Biochemist: The target is the bacterial divalent-cation tolerance protein CutA: MDLRWVYITVGSKEEARRIGKVLVTSKLVACVNIFDRMNSIYYWDGKLQDDTEAVLIAKTTRERLPEVFEAVKQQHGYEIPCMISLPIMEGFDPFLKWIEKEVEPG

The starting nanobody, numbered sequentially along its chain, is: EVQLVESGGGLVQAGGSLRLSCAASGSIEDDDVLGWYRQAPGKQRVVVASILDPRLIYYSNSVKGRFTISRDNAKNTVYLQMNSLKPEDTAVYYCWLLDDDINPYWGQGTQVTVSS

Computed backbone of the complex, before any changes:
Amino acid sequence: MDLRWVYITVGSKEEARRIGKVLVTSKLVACVNIFDRMNSIYYWDGKLQDDTEAVLIAKTTRERLPEVFEAVKQQHGYEIPCMISLPIMEGFDPFLKWIEKEVEPG
Amino acid sequence: EVQLVESGGGLVQAGGSLRLSCAASGSIEDDDVLGWYRQAPGKQRVVVASILDPRLIYYSNSVKGRFTISRDNAKNTVYLQMNSLKPEDTAVYYCWLLDDDINPYWGQGTQVTVSS
């Protein structure tokens, strides 16, 4: 079992919800969690930015991850969108098994 | 309540093409997710493609590059253009819709049979 916690930033909660619906209904991720009103502070073209964005967190398997990134990239307006994953090292075993089952290819 | 009616299925030779259509009984809204699932004999129903808007499209790896999903909200219709068909594509194809309130709707299915 090789599970991934996926962190994605998007311009708004509405966009996060749209992406989340497609990811879950396409069985690419087991679930999504959406957090609104996130401050992003970073340099862009040498200028300091202070944006309000949203966070989309998804849980899936390593095997599905390339398809998740491709689906999100098609939606994102940025050429280099923030999309990263972390390994889920341990957790509540029934939940971990549920993630694997939900995204298992048919 | 939305009703979905698929059409365009049938028998086709391997390498051929089919275009599936799915007509909705009500308005298709911009934030509705539309898509196609298929179920081969003895298998579970699996996702083929889904679309919310032209920039948010998913294709399963088994059909990517061969199938194209599109939607025409003015006609309340979603399409699946299936090219380079293989015997492995033989299945019942189901149209589905997820509205903005997370209510799922399914069509009755249309048979696609690809002969070698």

Structural biologist: All the structures here are computed, so every effect on binding is a prediction rather than a measurement.

Biochemist: What do the nanobody mutations D31E, L52R and D53F do in round one?

Structural biologist: Both aspartates form salt bridges with target R18, while L52 rests against R18 and V22. The variant is predicted to bind much more weakly. It has no reliable pose, but an arginine beside target R18 probably brings repulsion where leucine offers nonpolar contact. The starting design remains our template.

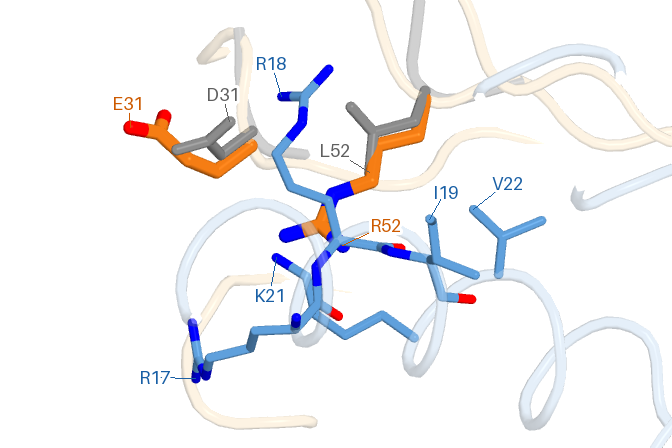
L52R and D31E are overlaid on the earlier pose near target R18, K21 and V22, with old side chains gray, new ones orange and target residues blue. Here and below, any dashes link polar atoms that lie close in one sampled model; a bond that most other predictions lack is treated as absent in the text.

Biochemist: What about E29D, D53T and Y58H in round two?

Structural biologist: E29 has no stable contact, D53 pairs with target R18, and Y58 lies against target S26, L28 and E67, hydrogen-bonding to the last. The predicted effect is negative. The binder's placement becomes uncertain, perhaps because histidine cannot match tyrosine's reach.

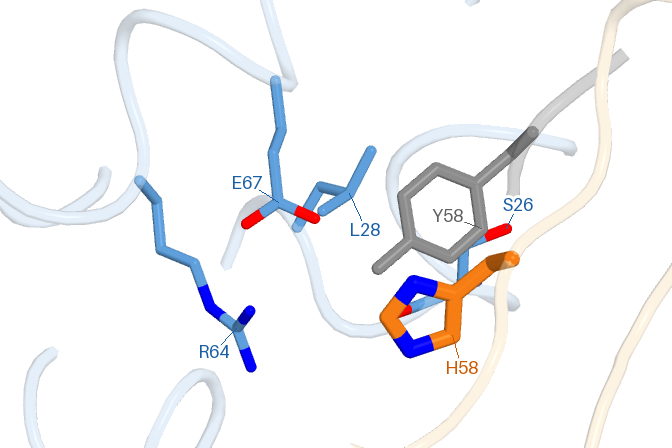
Y58H is shown with target S26, L28, R64 and E67.

Biochemist: Round three combines D31E, L52Y and L98R. What do the original residues touch?

Structural biologist: D31 bonds with target R18 and K21, L52 covers R18 and V22, and L98 leans on K21. The modelled interaction gets much weaker, with no dependable pose. Tyrosine may crowd the target helix, and arginine may repel its K21.

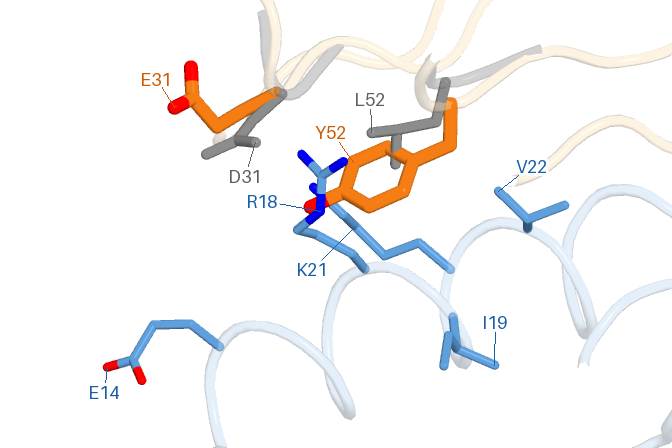
L52Y and D31E are superimposed on the earlier pose beside target R18, K21 and V22.

Biochemist: How do R55H, L56I and W96Q fare in round four?

Structural biologist: R55 sits near target R18 and shares a backbone hydrogen bond with Q75. L56 nestles among target R18, I19, V22 and Q75, and W96 covers T25. This set is predicted to be strongly deleterious. No clear pose emerges; altered branching at 56 or loss of the ring at 96 could spoil the fit.

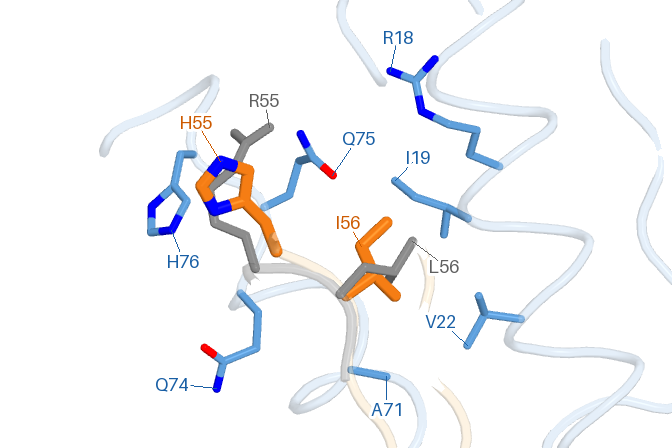
L56I and R55H appear with target R18, I19, V22 and Q75.

Biochemist: And D31Y, Y59L and I102V in round five?

Structural biologist: D31 pairs with target R18, Y59 grazes target E67, and I102 contacts target K21. The variant is less likely to bind, by the model. Its contacts are unresolved, though removing the negative charge facing R18 is a plausible cost.

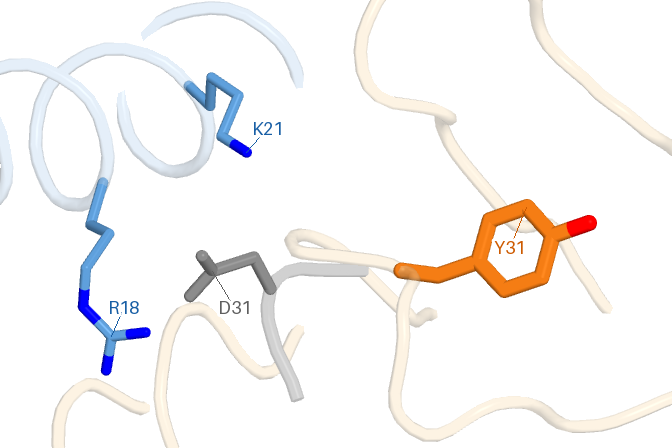
D31Y is overlaid on the earlier pose near target R18 and K21.

Biochemist: Round six is P104M. Where does that sit?

Structural biologist: In CDR3, with no lasting target contact. The mutant is predicted to bind much more tightly and becomes the template. Methionine makes no steady contact either, although framework V47 now touches target K27. The contacts don't explain so large a gain; replacing proline might let the loop settle differently.

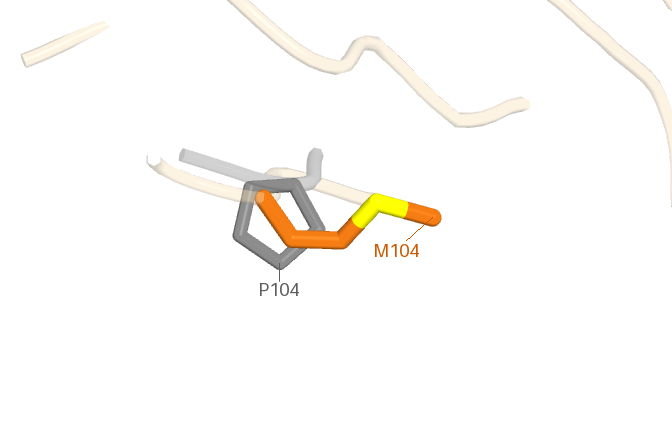
P104M is shown with no target residue close enough to draw.

Biochemist: What happens with Y58D in round seven?

Structural biologist: The tyrosine lies on target S26 and L28 and hydrogen-bonds to E67. The predicted effect is strongly negative, and the pose becomes unreliable. Aspartate probably both forfeits the ring's packing and puts a like charge near target E67.

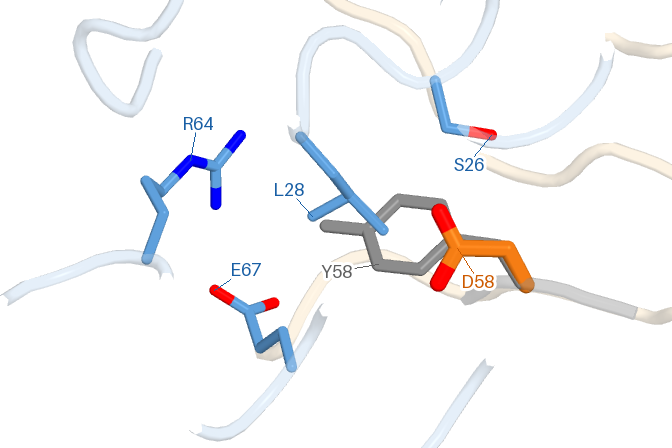
Y58D is laid onto the earlier pose beside target S26, L28, R64 and E67.

Biochemist: And S50Q in round eight?

Structural biologist: This CDR2 serine hydrogen-bonds to target S26. With glutamine, the modelled interaction gets far weaker. There is no trustworthy pose, but glutamine may simply be too long for a site where a short hydroxyl side chain already reaches its partner.

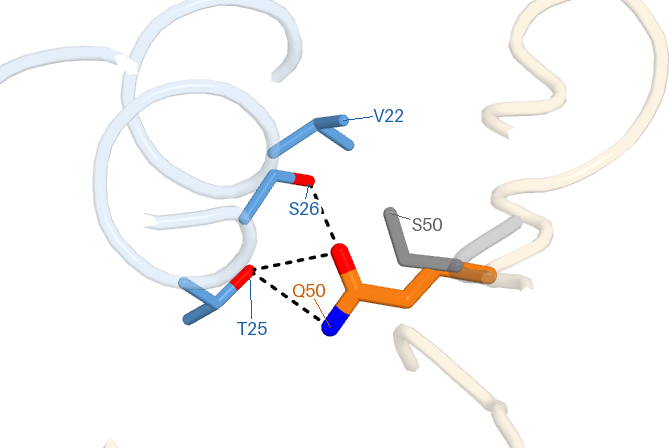
S50Q appears with target V22, T25 and S26.

Biochemist: Round nine brings L52Y, Y58L and D100Y. What changes?

Structural biologist: L52 contacts target R18 and V22, and Y58 spans target S26, L28 and E67. D100, in CDR3, forms salt bridges with target R17 and K21. Together the mutations are predicted to be highly deleterious. No placement is convincing, and with three contact sites altered, none can be singled out.

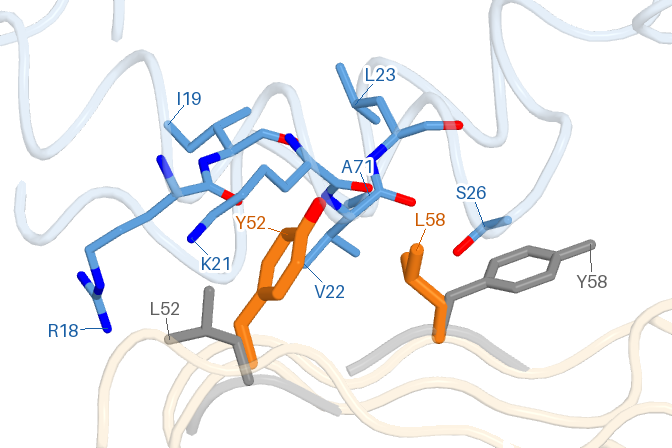
Y58L and L52Y are overlaid on the earlier pose near target R18, V22 and S26.

Biochemist: What of V33G, D100Y and I102T in round ten?

Structural biologist: All three original residues meet target K21, with V33 also touching V22 and D100 bonding to R17. By the model, this variant is much less likely to bind. Its pose is uncertain, but the lysine presumably loses both a charge partner and the nonpolar groups around its hydrocarbon stem.

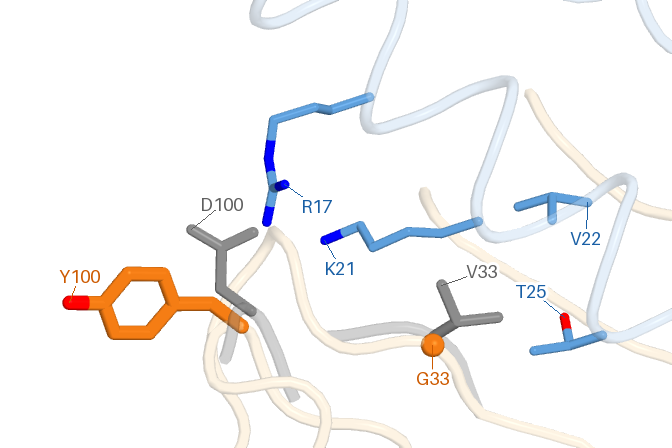
V33G and D100Y are superimposed on the earlier pose by target R17, K21 and V22.

Biochemist: How does round eleven go, with S50L, L52I and D100W?

Structural biologist: S50 bonds to target S26, L52 rests on R18 and V22, and D100 pairs with R17 and K21. Binding is predicted to be much weaker, without a settled pose. Losing both a hydroxyl and a carboxylate could leave those polar target groups poorly partnered.

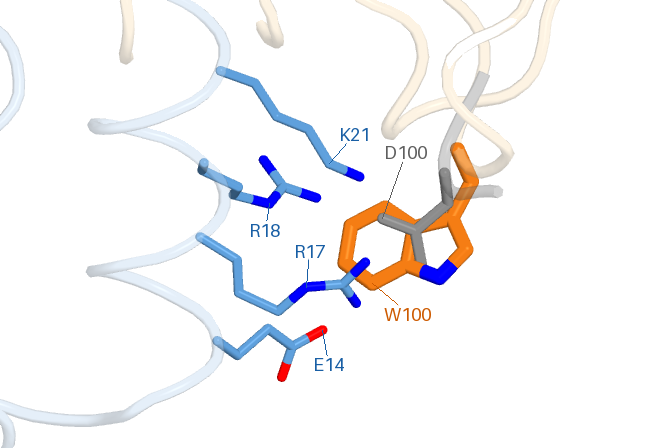
D100W is shown among target E14, R17, R18 and K21.

Biochemist: Round twelve has L52F, L98F and I102L. What is the result?

Structural biologist: L52 lies against target R18 and V22, L98 against K21 and T25, and I102 against K21. The effect is predicted to be sharply negative, and the binder cannot be placed reliably. All three positions stay hydrophobic, which suggests that size and shape matter here.

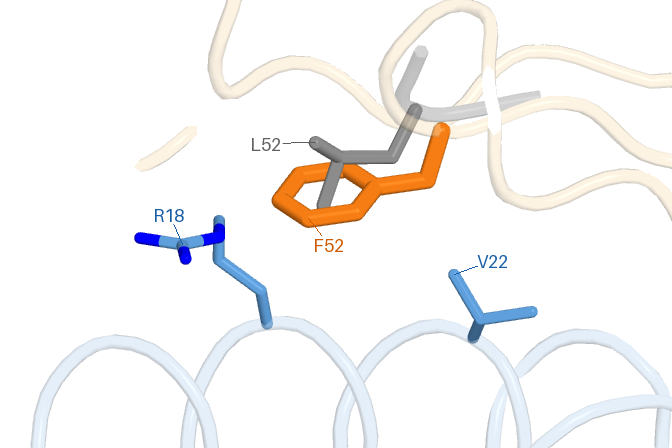
L52F appears beside target R18 and V22.

Biochemist: And round thirteen, with D53A, L56F and L98G?

Structural biologist: D53 pairs with target R18, L56 fits among R18, I19, V22 and Q75, and L98 covers K21 and T25. The modelled interaction becomes much weaker. The new contacts are unknown, but phenylalanine may overfill one site while glycine leaves another bare.

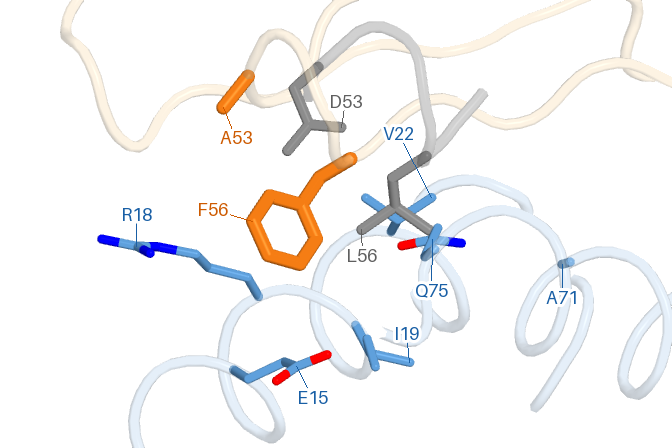
L56F and D53A are shown with target R18, I19, V22 and Q75.

Biochemist: What does R55E do in round fourteen?

Structural biologist: In this template, R55 only brushes target Q74 and Q75. The mutation is predicted to be neutral and is not carried forward. Glutamate brushes the same residues, so charge seems to matter little at this position.

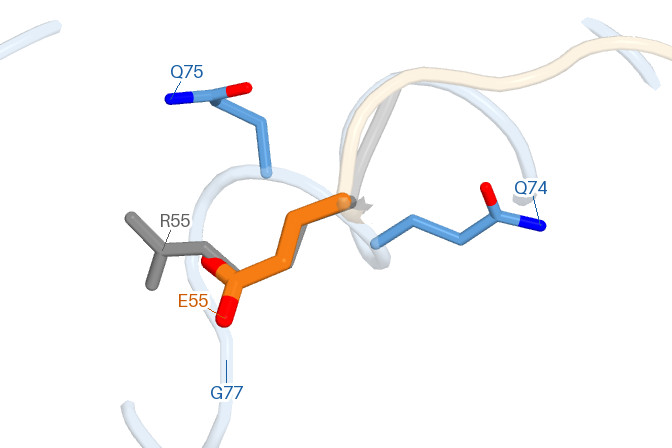
R55E appears near target Q74, Q75 and G77.

Biochemist: Round fifteen combines D31E, D53S and W96Y. How does it compare?

Structural biologist: The aspartates both pair with target R18, and W96 rests on target T25. This variant is predicted to bind more tightly and becomes the template. E31 keeps the salt bridge and the backbone hydrogen bond to target K21, and now also lies against R18. Y96 retains packing on T25 and adds a hydrogen bond to it. S53 gives up the salt bridge and just grazes target Q75, while V47 loses target K27.

Glutamate's extra reach or tyrosine's hydroxyl may help, though neither is isolated. The result also suggests that D31E is not the main problem in rounds one and three.

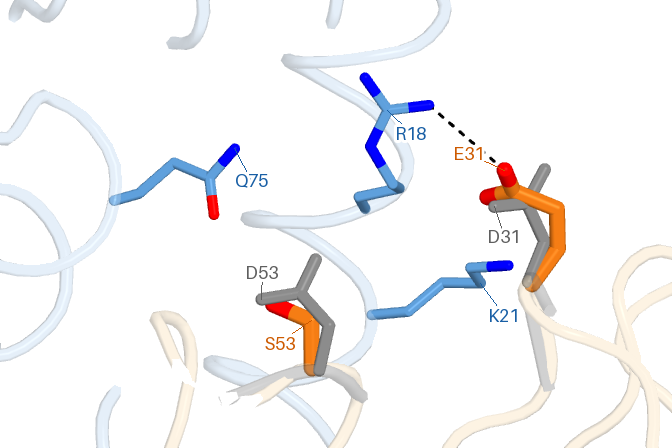
D31E and D53S are shown with target R18, K21 and Q75.

Biochemist: What follows from V33W, Y58F and D100N in round sixteen?

Structural biologist: V33 touches target K21 and V22, Y58 now hydrogen-bonds to target R64 and E67, and D100 pairs with R17 and K21. The model makes binding far less likely and offers no firm pose. Tryptophan may be too bulky, while the other mutations preserve shape but remove a hydroxyl and a charge.

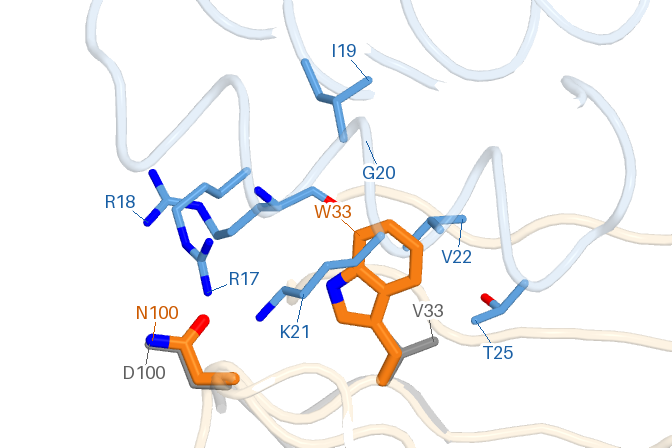
V33W and D100N are overlaid on the earlier pose near target R17, K21 and V22.

Biochemist: And I57V, Y96G and D100E in round seventeen?

Structural biologist: I57 skims target Q74, Y96 engages T25, and D100 bridges R17 and K21. The combination is predicted to be strongly deleterious. V57 and G96 make no stable contacts, and E100 keeps the backbone hydrogen bond to target R17 but loses the salt bridges. Charge alone seems insufficient for that pairing, though the missing ring at 96 could also account for the decline.

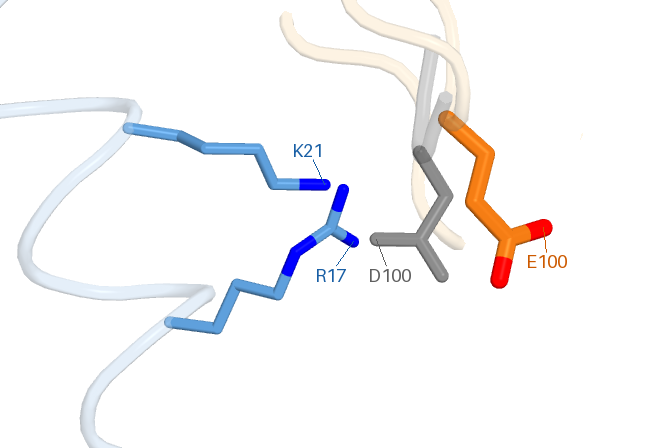
D100E appears with target R17 and K21.

Biochemist: Round eighteen brings D30Q, S50T and R55H. What happens?

Structural biologist: D30 has no steady contact, S50 bonds to target S26, and R55 now hydrogen-bonds to the backbone of target Q75 and H76. The predicted effect is positive, and all three mutations are kept. T50 preserves the S26 bond and adds packing against target V22. Q30 still has no steady partner, H55 only skims target Q74 and Q75, and Y96 loses its hydrogen bond to T25. Threonine's added methyl group is a plausible source of the gain, but it is not tested alone.

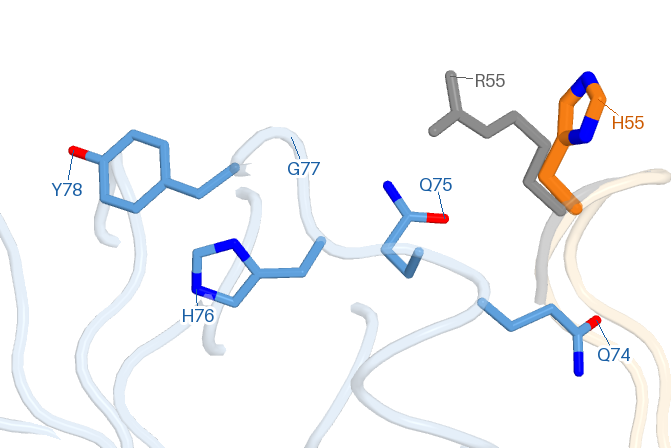
R55H is shown near target Q74, Q75 and H76.

Biochemist: Which design is best overall?

Structural biologist: The one carrying D30Q, D31E, S50T, D53S, R55H, W96Y and P104M, which is predicted to bind much more tightly than the start: EVQLVESGGGLVQAGGSLRLSCAASGSIEQEDVLGWYRQAPGKQRVVVATILSPHLIYYSNSVKGRFTISRDNAKNTVYLQMNSLKPEDTAVYYCYLLDDDINMYWGQGTQVTVSS

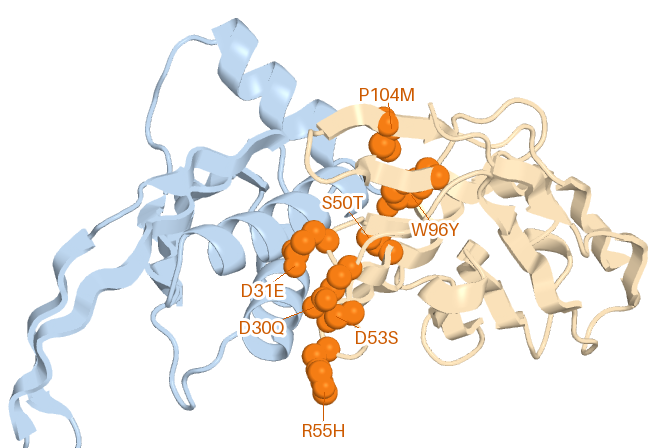
The final complex shows the target in pale blue and the binder in pale orange, with side chains that differ from the start as orange spheres.

Biochemist: So what does this target want from a binder?

Structural biologist: The predictions favor acidic residues facing the target's basic helix: glutamate at binder position 31 for R18, and aspartate at 100 for R17 and K21. They favor moderately sized aliphatic side chains, the binder's V33, L52, L56, L98 and I102, over the target surface formed by R18, I19, K21, V22 and T25. Position 50 suits a small hydroxyl side chain for target S26, position 96 an aromatic ring for T25, and position 58 a tyrosine reaching S26, L28 and E67. Methionine is favored over proline at 104, despite making no steady contact.

The clearest things to avoid, from single mutations, are aspartate at 58 and glutamine at 50. Less directly, the predictions for combined mutations argue against aromatic or positive replacements in the aliphatic patch, glycine at packing positions, and replacing the binder's D100.